The target is the lactose-specific EIIA component of the phosphotransferase system from Bacillota. The site is a mostly helical surface that mixes charged and hydrophobic side chains, and the binder is a nanobody. All structures and outcomes described here are predicted by computer, and none has been measured.

Target sequence: MESHEKTAFEIIAAAGDSFSLLIEAMKWAREGDFEKAEFKVKEADEILIKAHRLQTEIIVSETRGEKLEFSALLVHAQDHLMNAMLAKPFVLEIINLYKRLAQERGGK

Starting nanobody: DVQLVESGGGLVQAGGSLRLSCAASGFLLSDYTNYWGRQAPGKGREWVSGILASGDYTAYASSVKGRFTISRDNAKNTLYLQMNNLKPEDTALYYCAREEFGFGIRSSYWGQGTQVTVSS

Structure prediction before any mutation:
Amino acid sequence: MESHEKTAFEIIAAAGDSFSLLIEAMKWAREGDFEKAEFKVKEADEILIKAHRLQTEIIVSETRGEKLEFSALLVHAQDHLMNAMLAKPFVLEIINLYKRLAQERGGK
Amino acid sequence: DVQLVESGGGLVQAGGSLRLSCAASGFLLSDYTNYWGRQAPGKGREWVSGILASGDYTAYASSVKGRFTISRDNAKNTLYLQMNNLKPEDTALYYCAREEFGFGIRSSYWGQGTQVTVSS
Repeated sequence: MESHEKTAFEIIAAAGDSFSLLIEAMKWAREGDFEKAEFKVKEADEILIKAHRLQTEIIVSETRGEKLEFSALLVHAQDHLMNAMLAKPFVLEIINLYKRLAQERGGK
Repeated sequence: DVQLVESGGGLVQAGGSLRLSCAASGFLLSDYTNYWGRQAPGKGREWVSGILASGDYTAYASSVKGRFTISRDNAKNTLYLQMNNLKPEDTALYYCAREEFGFGIRSSYWGQGTQVTVSS
């Protein structure tokens, strides 16, 4: 039987890793390396999907009659996950802005 | 007992091809993001190509895109770099690496490398 505490720590780690990769993607986009920037976004997304699956395991456990007790650690883990999920669309828009700036420089 | 062992380097004429291999032991390549890097004489380390743990996405440095292809054989636990239309500028020590993540710390584990020399 897997502990929800262990799952919460795994979610925190994955969300943090995904967020760090999204920040790195913006760095590469700022430097004009859009191939590497896109790779970092895809890597972050793959990790975020894994974190979502871990959260889903908790929900499935609850629907099978296991009582889900409140935990500050679990709430904290879900806050990290939601922050990483929110960061992704903003990072994508910033990367698009850098692409547009690069195109305008080359197009003029 | 984590090891990455690169092979397949050598001397090749410009325009030629080589296929590099990176055999992994002590871990599964499919559990990690993997990449090829290179270091030319007198230059810093350069990221060449990467592949996601899932294998669903690959990317290349602009200097090699269209000429190099990264692939992975999960059954053999081996990473490959097919290098076509080689140029003297591709001369470098080529190494494979995996990326690790944990609680805001990222590190790379990489092998000893295999030398590729392209004559003009």

Numbering runs sequentially along each chain, without an antibody scheme, and every mutation is in the binder. At the start, binder Thr33, Trp47, Leu52, Tyr57 and Ala59 gather around target Phe39, while CDR3 reaches target Ala13, Asp17, Leu21 and Glu24. Each variant is made from the running best, initially this design.

What does p.Thr58Lys/p.Phe101Arg/p.Arg106Ser do? Predicted affinity is about the same, so the starting design stays. Arg101 lies against target Asp17 and Leu21 as phenylalanine did, but brings a positive charge near target Lys40. Ser106 gives up a salt bridge to target Glu24, and position 58 makes no lasting contact either way.

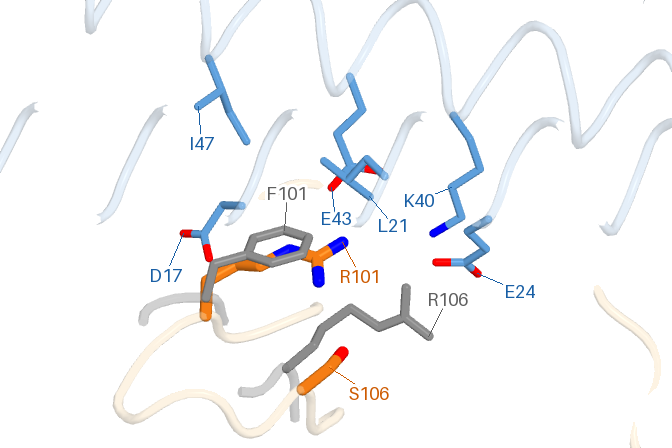
Mutations p.Phe101Arg/p.Arg106Ser near target Asp17, Leu21 and Glu24, with old side chains gray, new ones orange and target residues blue. These views use one predicted model apiece and draw its polar contacts as dashes; a bond that most other predictions lack is treated as absent in the text.

How does p.Ala59Leu in CDR2 fare? Predicted affinity is lower. Ala59 rests against target Phe39, whereas the leucine variant cannot be placed reliably. Leucine may be too long for this space.

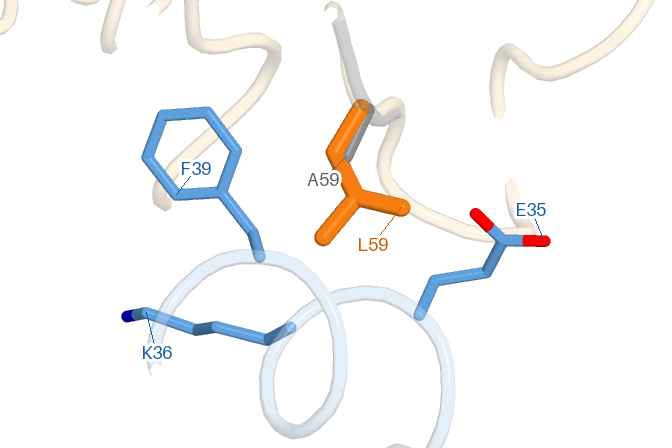
Mutation p.Ala59Leu, laid onto the earlier pose beside target Glu35, Lys36 and Phe39.

What about p.Gly50Asp/p.Ile51Leu, also in CDR2? Predicted affinity is essentially unchanged, and the pair is not kept. Where glycine only grazed target Phe39, Asp50 presses against it and forms a salt bridge with target Lys36. Position 51 stays peripheral. Binder Thr33 and Trp47 lose packing against target Glu43 and Phe39 respectively, which may cancel the gains.

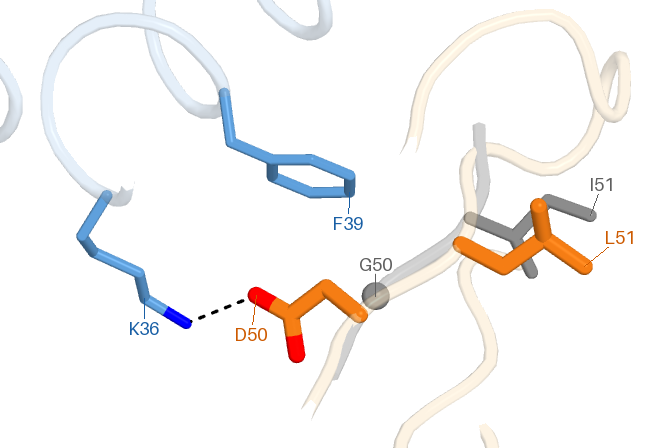
Mutations p.Gly50Asp/p.Ile51Leu with target Lys36 and Phe39.

Where does p.Ala59Val/p.Phe101Arg/p.Gly102Phe lead? Predicted affinity is higher, making this the running best. Val59 touches target Glu35 as well as Phe39, and Arg101 adds a hydrogen bond to target Ser20 and a salt bridge to target Glu24. Position 102 still hardly meets the target. Binder Tyr35 now sits against target Lys36 and Phe39 and hydrogen-bonds to Lys40. No single mutation can take the credit.

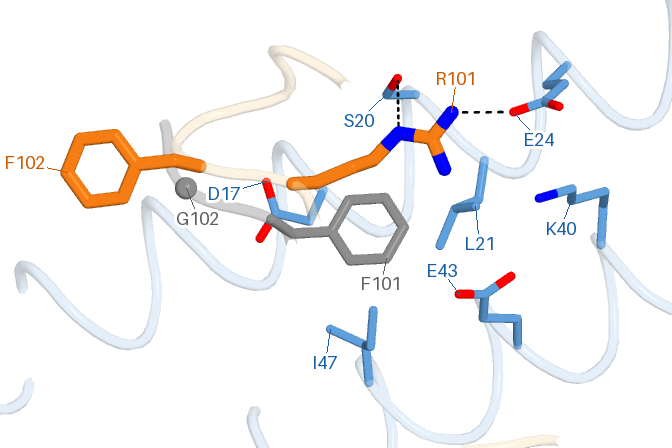
Mutations p.Phe101Arg/p.Gly102Phe with target Asp17, Ser20, Leu21 and Glu24.

What follows from p.Tyr35Phe/p.Leu52Asn/p.Gly104Arg? Predicted affinity is far lower, with no dependable pose. Phe35 lacks the hydroxyl for bonding to target Lys40, and polar Asn52 replaces a leucine lying across target Phe39, Lys42, Glu43 and Glu46. Arg104 adds bulk where the binder backbone bonded to target Asp17 and Ser20. Any of these could contribute.

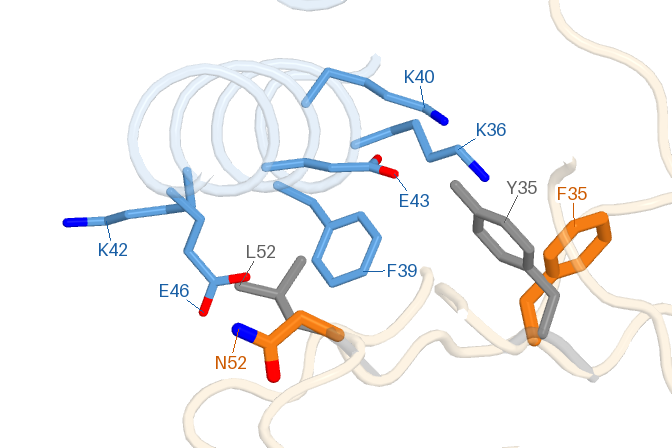
Mutations p.Tyr35Phe/p.Leu52Asn, laid onto the earlier pose near target Phe39, Lys40 and Glu43.

How does p.Tyr35Phe/p.Val59Thr/p.Arg101Trp compare with the running best? It has far lower predicted affinity. Its placement is uncertain, so only the old contacts offer clues. The Tyr35 hydroxyl is again missing, threonine brings polarity beside target Phe39, and tryptophan cannot replace arginine's salt bridge to target Glu24.

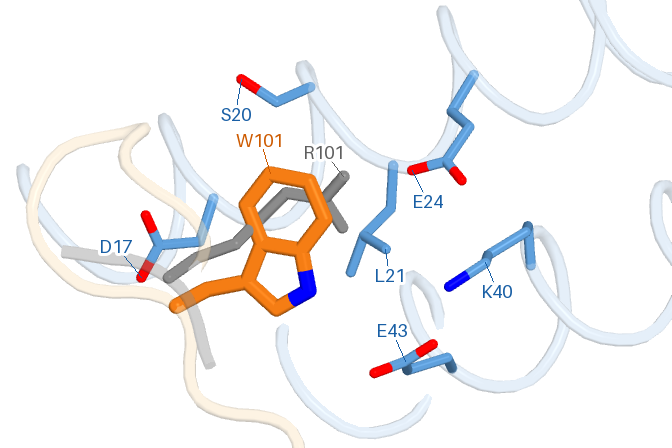
Mutation p.Arg101Trp with target Asp17, Ser20, Leu21 and Glu24.

What happens with p.Thr33Ile/p.Gly50Leu/p.Tyr57Asp? Predicted affinity is much lower, and no reliable complex emerges. Isoleucine cannot supply the hydrogen bond from Thr33 to target Glu43, and Leu50 adds bulk near target Phe39. Asp57 replaces a ring that covered target Glu38, Phe39 and Lys42, and its charge may repel that glutamate.

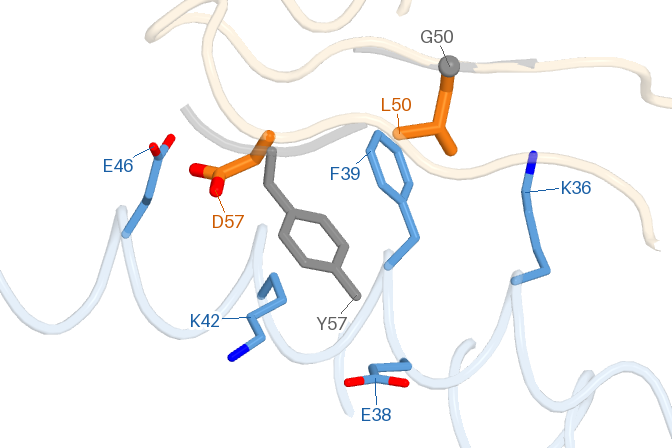
Mutations p.Gly50Leu/p.Tyr57Asp, laid onto the earlier pose near target Glu38, Phe39 and Lys42.

And p.Gly50Tyr/p.Tyr57Gln? Predicted affinity is again far lower, without a trustworthy pose. Glutamine can form hydrogen bonds, as Tyr57 does with target Glu38, but offers no flat aromatic surface. Losing that ring, crowding target Phe39 with Tyr50, or both may be responsible.

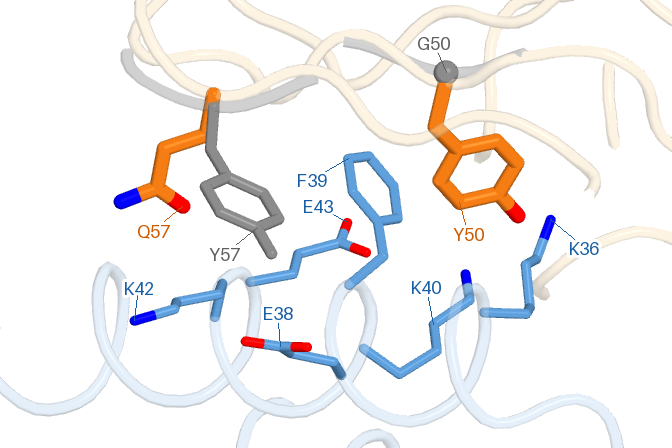
Mutations p.Gly50Tyr/p.Tyr57Gln, laid onto the earlier pose around target Glu38, Phe39 and Lys42.

What does p.Ser54Lys do in CDR2? It leaves predicted affinity far lower. Ser54 hydrogen-bonds to target Glu46, and although lysine would complement that charge, the variant finds no convincing position. The spot seems to suit a short hydrogen-bond donor.

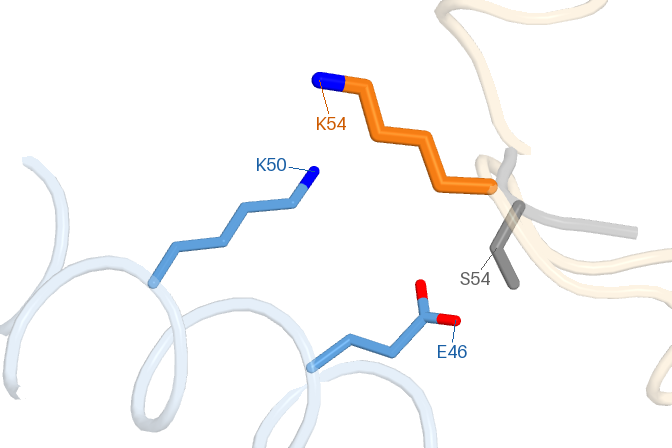
Mutation p.Ser54Lys, laid onto the earlier pose beside target Glu46 and Lys50.

How about p.Asp56Ser in the same loop? Predicted affinity is higher, and this becomes the running best. Asp56 held a negative charge close to target Glu46, whereas Ser56 hydrogen-bonds to it. Trading repulsion for a favorable contact probably explains the gain.

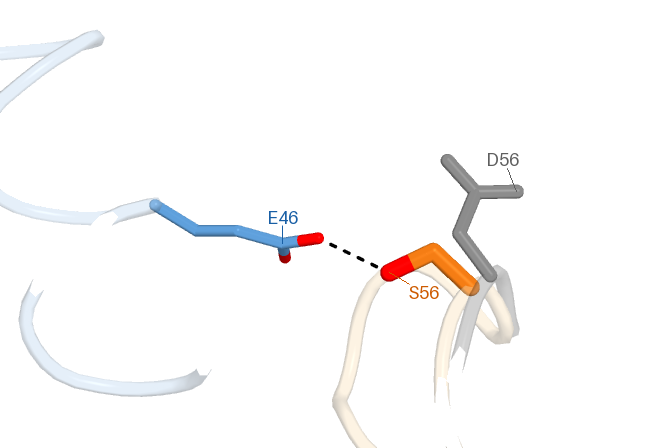
Mutation p.Asp56Ser with target Glu46.

What comes of p.Tyr35Leu/p.Gly50Ala/p.Leu52Tyr? The result is far lower predicted affinity and an unresolved pose. All three positions border target Phe39. Leu35 cannot hydrogen-bond to target Lys40, while the larger residues at 50 and 52 may disturb the fit.

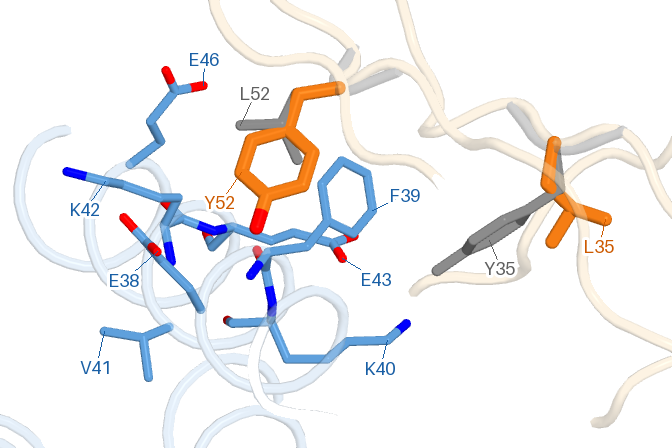
Mutations p.Tyr35Leu/p.Leu52Tyr, laid onto the earlier pose near target Phe39, Lys40 and Lys42.

Which way does p.Leu52Lys/p.Arg101Ile/p.Arg106His go? Predicted affinity is far lower, and the binder cannot be positioned with confidence. Lys52 would put a positive charge near target Lys42. Both arginines that paired with target Glu24 are also gone, so the cause cannot be assigned.

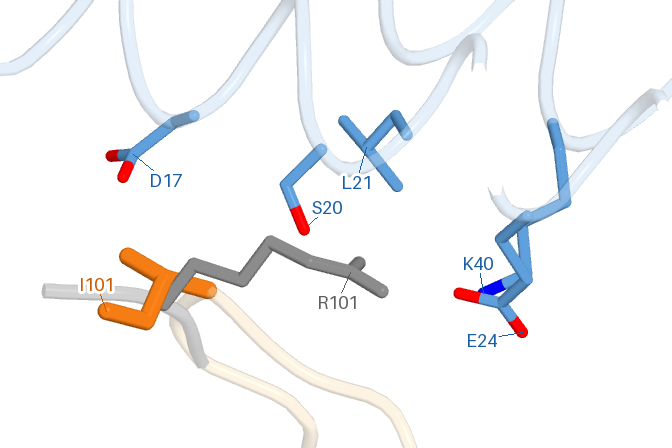
Mutation p.Arg101Ile, laid onto the earlier pose near target Asp17, Leu21 and Glu24.

What is the effect of p.Val59Ala/p.Glu100Gly/p.Phe103Ala? Predicted affinity is lower. Phe103 lay against target Phe9, Ile12 and Ala13, with a backbone hydrogen bond to Asp17, but alanine only skims this region. Ala59 loses target Glu35, and binder Tyr35 loses its contacts too. Position 100 has no stable partner in either form. Reduced packing is a plausible cause.

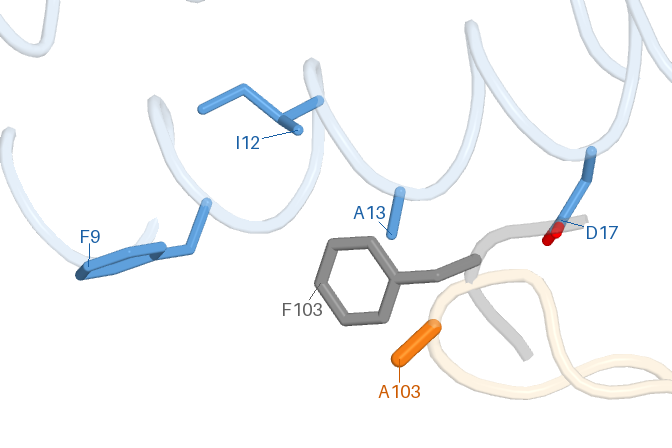
Mutation p.Phe103Ala with target Phe9, Ile12, Ala13 and Asp17.

What if the combination is p.Thr33Ala/p.Val59Ala/p.Phe103Ala? Now predicted affinity is far lower than for the running best. The losses at 59 and 103 recur, and Ala33 keeps its packing but drops the hydrogen bond to target Glu43. That may explain the larger fall, though binder Trp47 also shifts away from target Trp28 and Asp33.

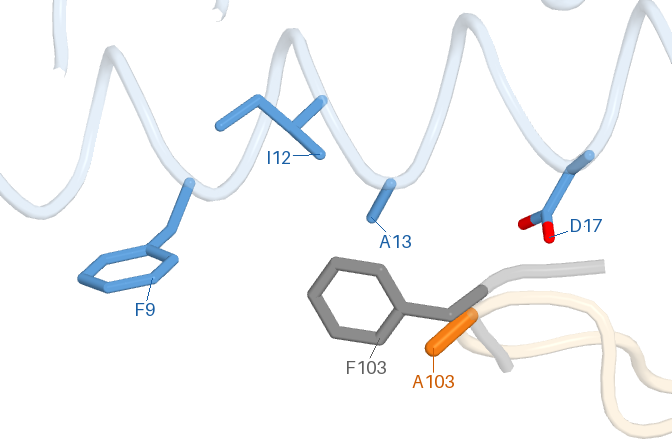
Mutation p.Phe103Ala in this variant, beside target Phe9, Ile12, Ala13 and Asp17.

How does p.Gly104Arg behave on its own? Predicted affinity comes out far lower. Arginine touches target Gly16 and keeps the backbone hydrogen bond to target Asp17, but the one to target Ser20 disappears. Binder Phe103 also loses target Ile12, suggesting that the loop is displaced.

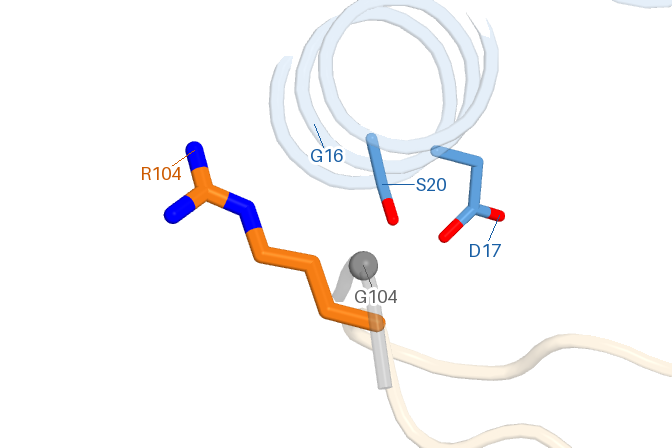
Mutation p.Gly104Arg with target Gly16, Asp17 and Ser20.

Where does p.Tyr35His/p.Arg101Asn/p.Phe103Tyr land? Its predicted affinity is much lower, and its pose is unsettled. The shorter His35 and Asn101 may fail to reach target Lys40 and Glu24 respectively, while Tyr103 brings a hydroxyl to a hydrophobic patch.

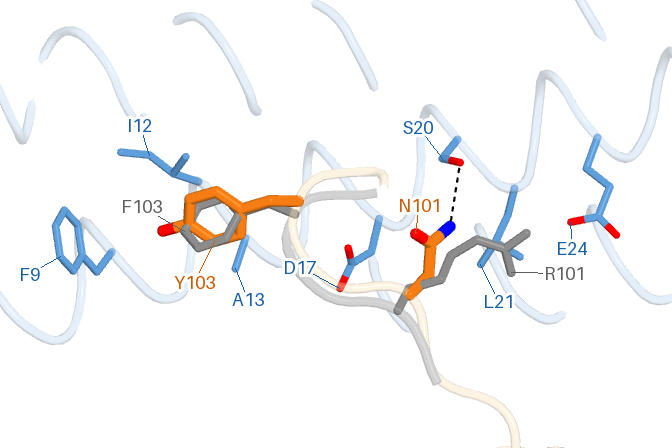
Mutations p.Arg101Asn/p.Phe103Tyr with target Phe9, Ile12, Asp17 and Glu24.

What does p.Gly104Ala change? Predicted affinity is far lower. Like arginine, alanine retains the backbone bond to target Asp17 and loses the one to target Ser20. Since one methyl group suffices, the loop probably depends on glycine's small size or backbone freedom.

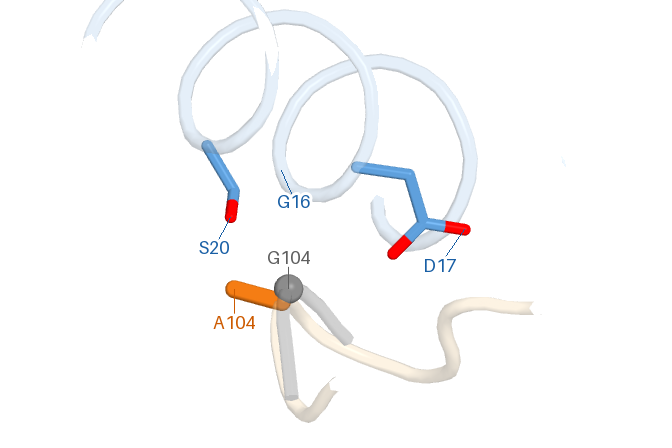
Mutation p.Gly104Ala with target Gly16, Asp17 and Ser20.

How does p.Arg106Ile/p.Ser108Thr fare? Predicted affinity is far higher, and the pair is carried forward. Ile106 exchanges a salt bridge with target Glu24 for packing against target Ser20, Leu21 and Glu24. Binder Arg101 leaves those residues, forming salt bridges with target Asp17 and Glu43 and resting on target Ile47. Position 108 stays out of steady contact, so the rearrangement around Ile106 is the likelier cause, though neither mutation is tested alone.

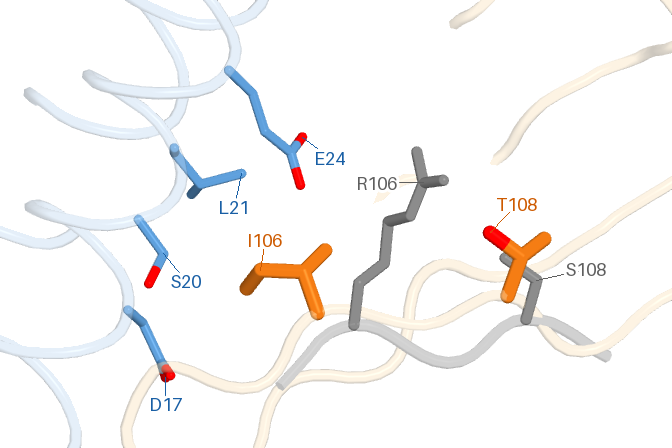
Mutations p.Arg106Ile/p.Ser108Thr with target Asp17, Ser20, Leu21 and Glu24.

This last variant is the overall best, with far higher predicted affinity than the start. It carries p.Asp56Ser/p.Ala59Val/p.Phe101Arg/p.Gly102Phe/p.Arg106Ile/p.Ser108Thr.

Final nanobody: DVQLVESGGGLVQAGGSLRLSCAASGFLLSDYTNYWGRQAPGKGREWVSGILASGSYTVYASSVKGRFTISRDNAKNTLYLQMNNLKPEDTALYYCAREERFFGIISTYWGQGTQVTVSS

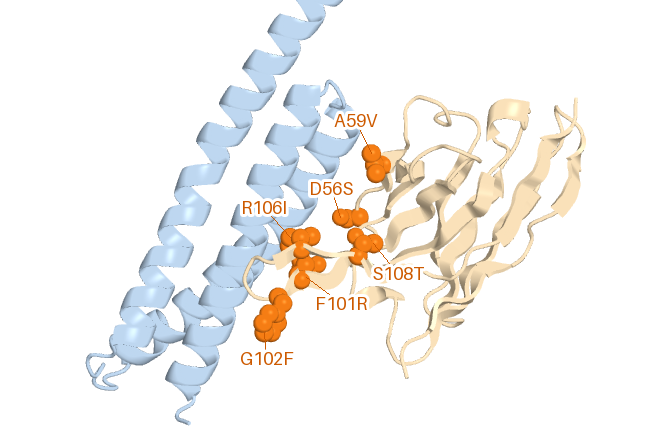
The final complex, with the target pale blue, the binder pale orange and side chains that differ from the start as orange spheres.

Around target Phe39, the predictions favor a close-fitting cluster of binder residues: tyrosines at 35 and 57 and threonine at 33 that both pack and hydrogen-bond, with hydrophobic Leu52 and compact Val59. Framework Trp47 and Lys65 support its edge. Beside target Glu46, they favor small hydroxyl side chains at binder positions 54 and 56.

In CDR3, they favor Arg101 between target Asp17 and Glu43, Phe103 against target Ile12 and Ala13, glycine at 104, and hydrophobic Ile106 over target Leu21.

The clearest things to avoid, each predicted from a single mutation, are a side chain at 104, lysine at 54, aspartate at 56 and leucine at 59. Combined mutations also argue, less directly, against replacing binder Thr33, Tyr35, Leu52, Tyr57 or Phe103.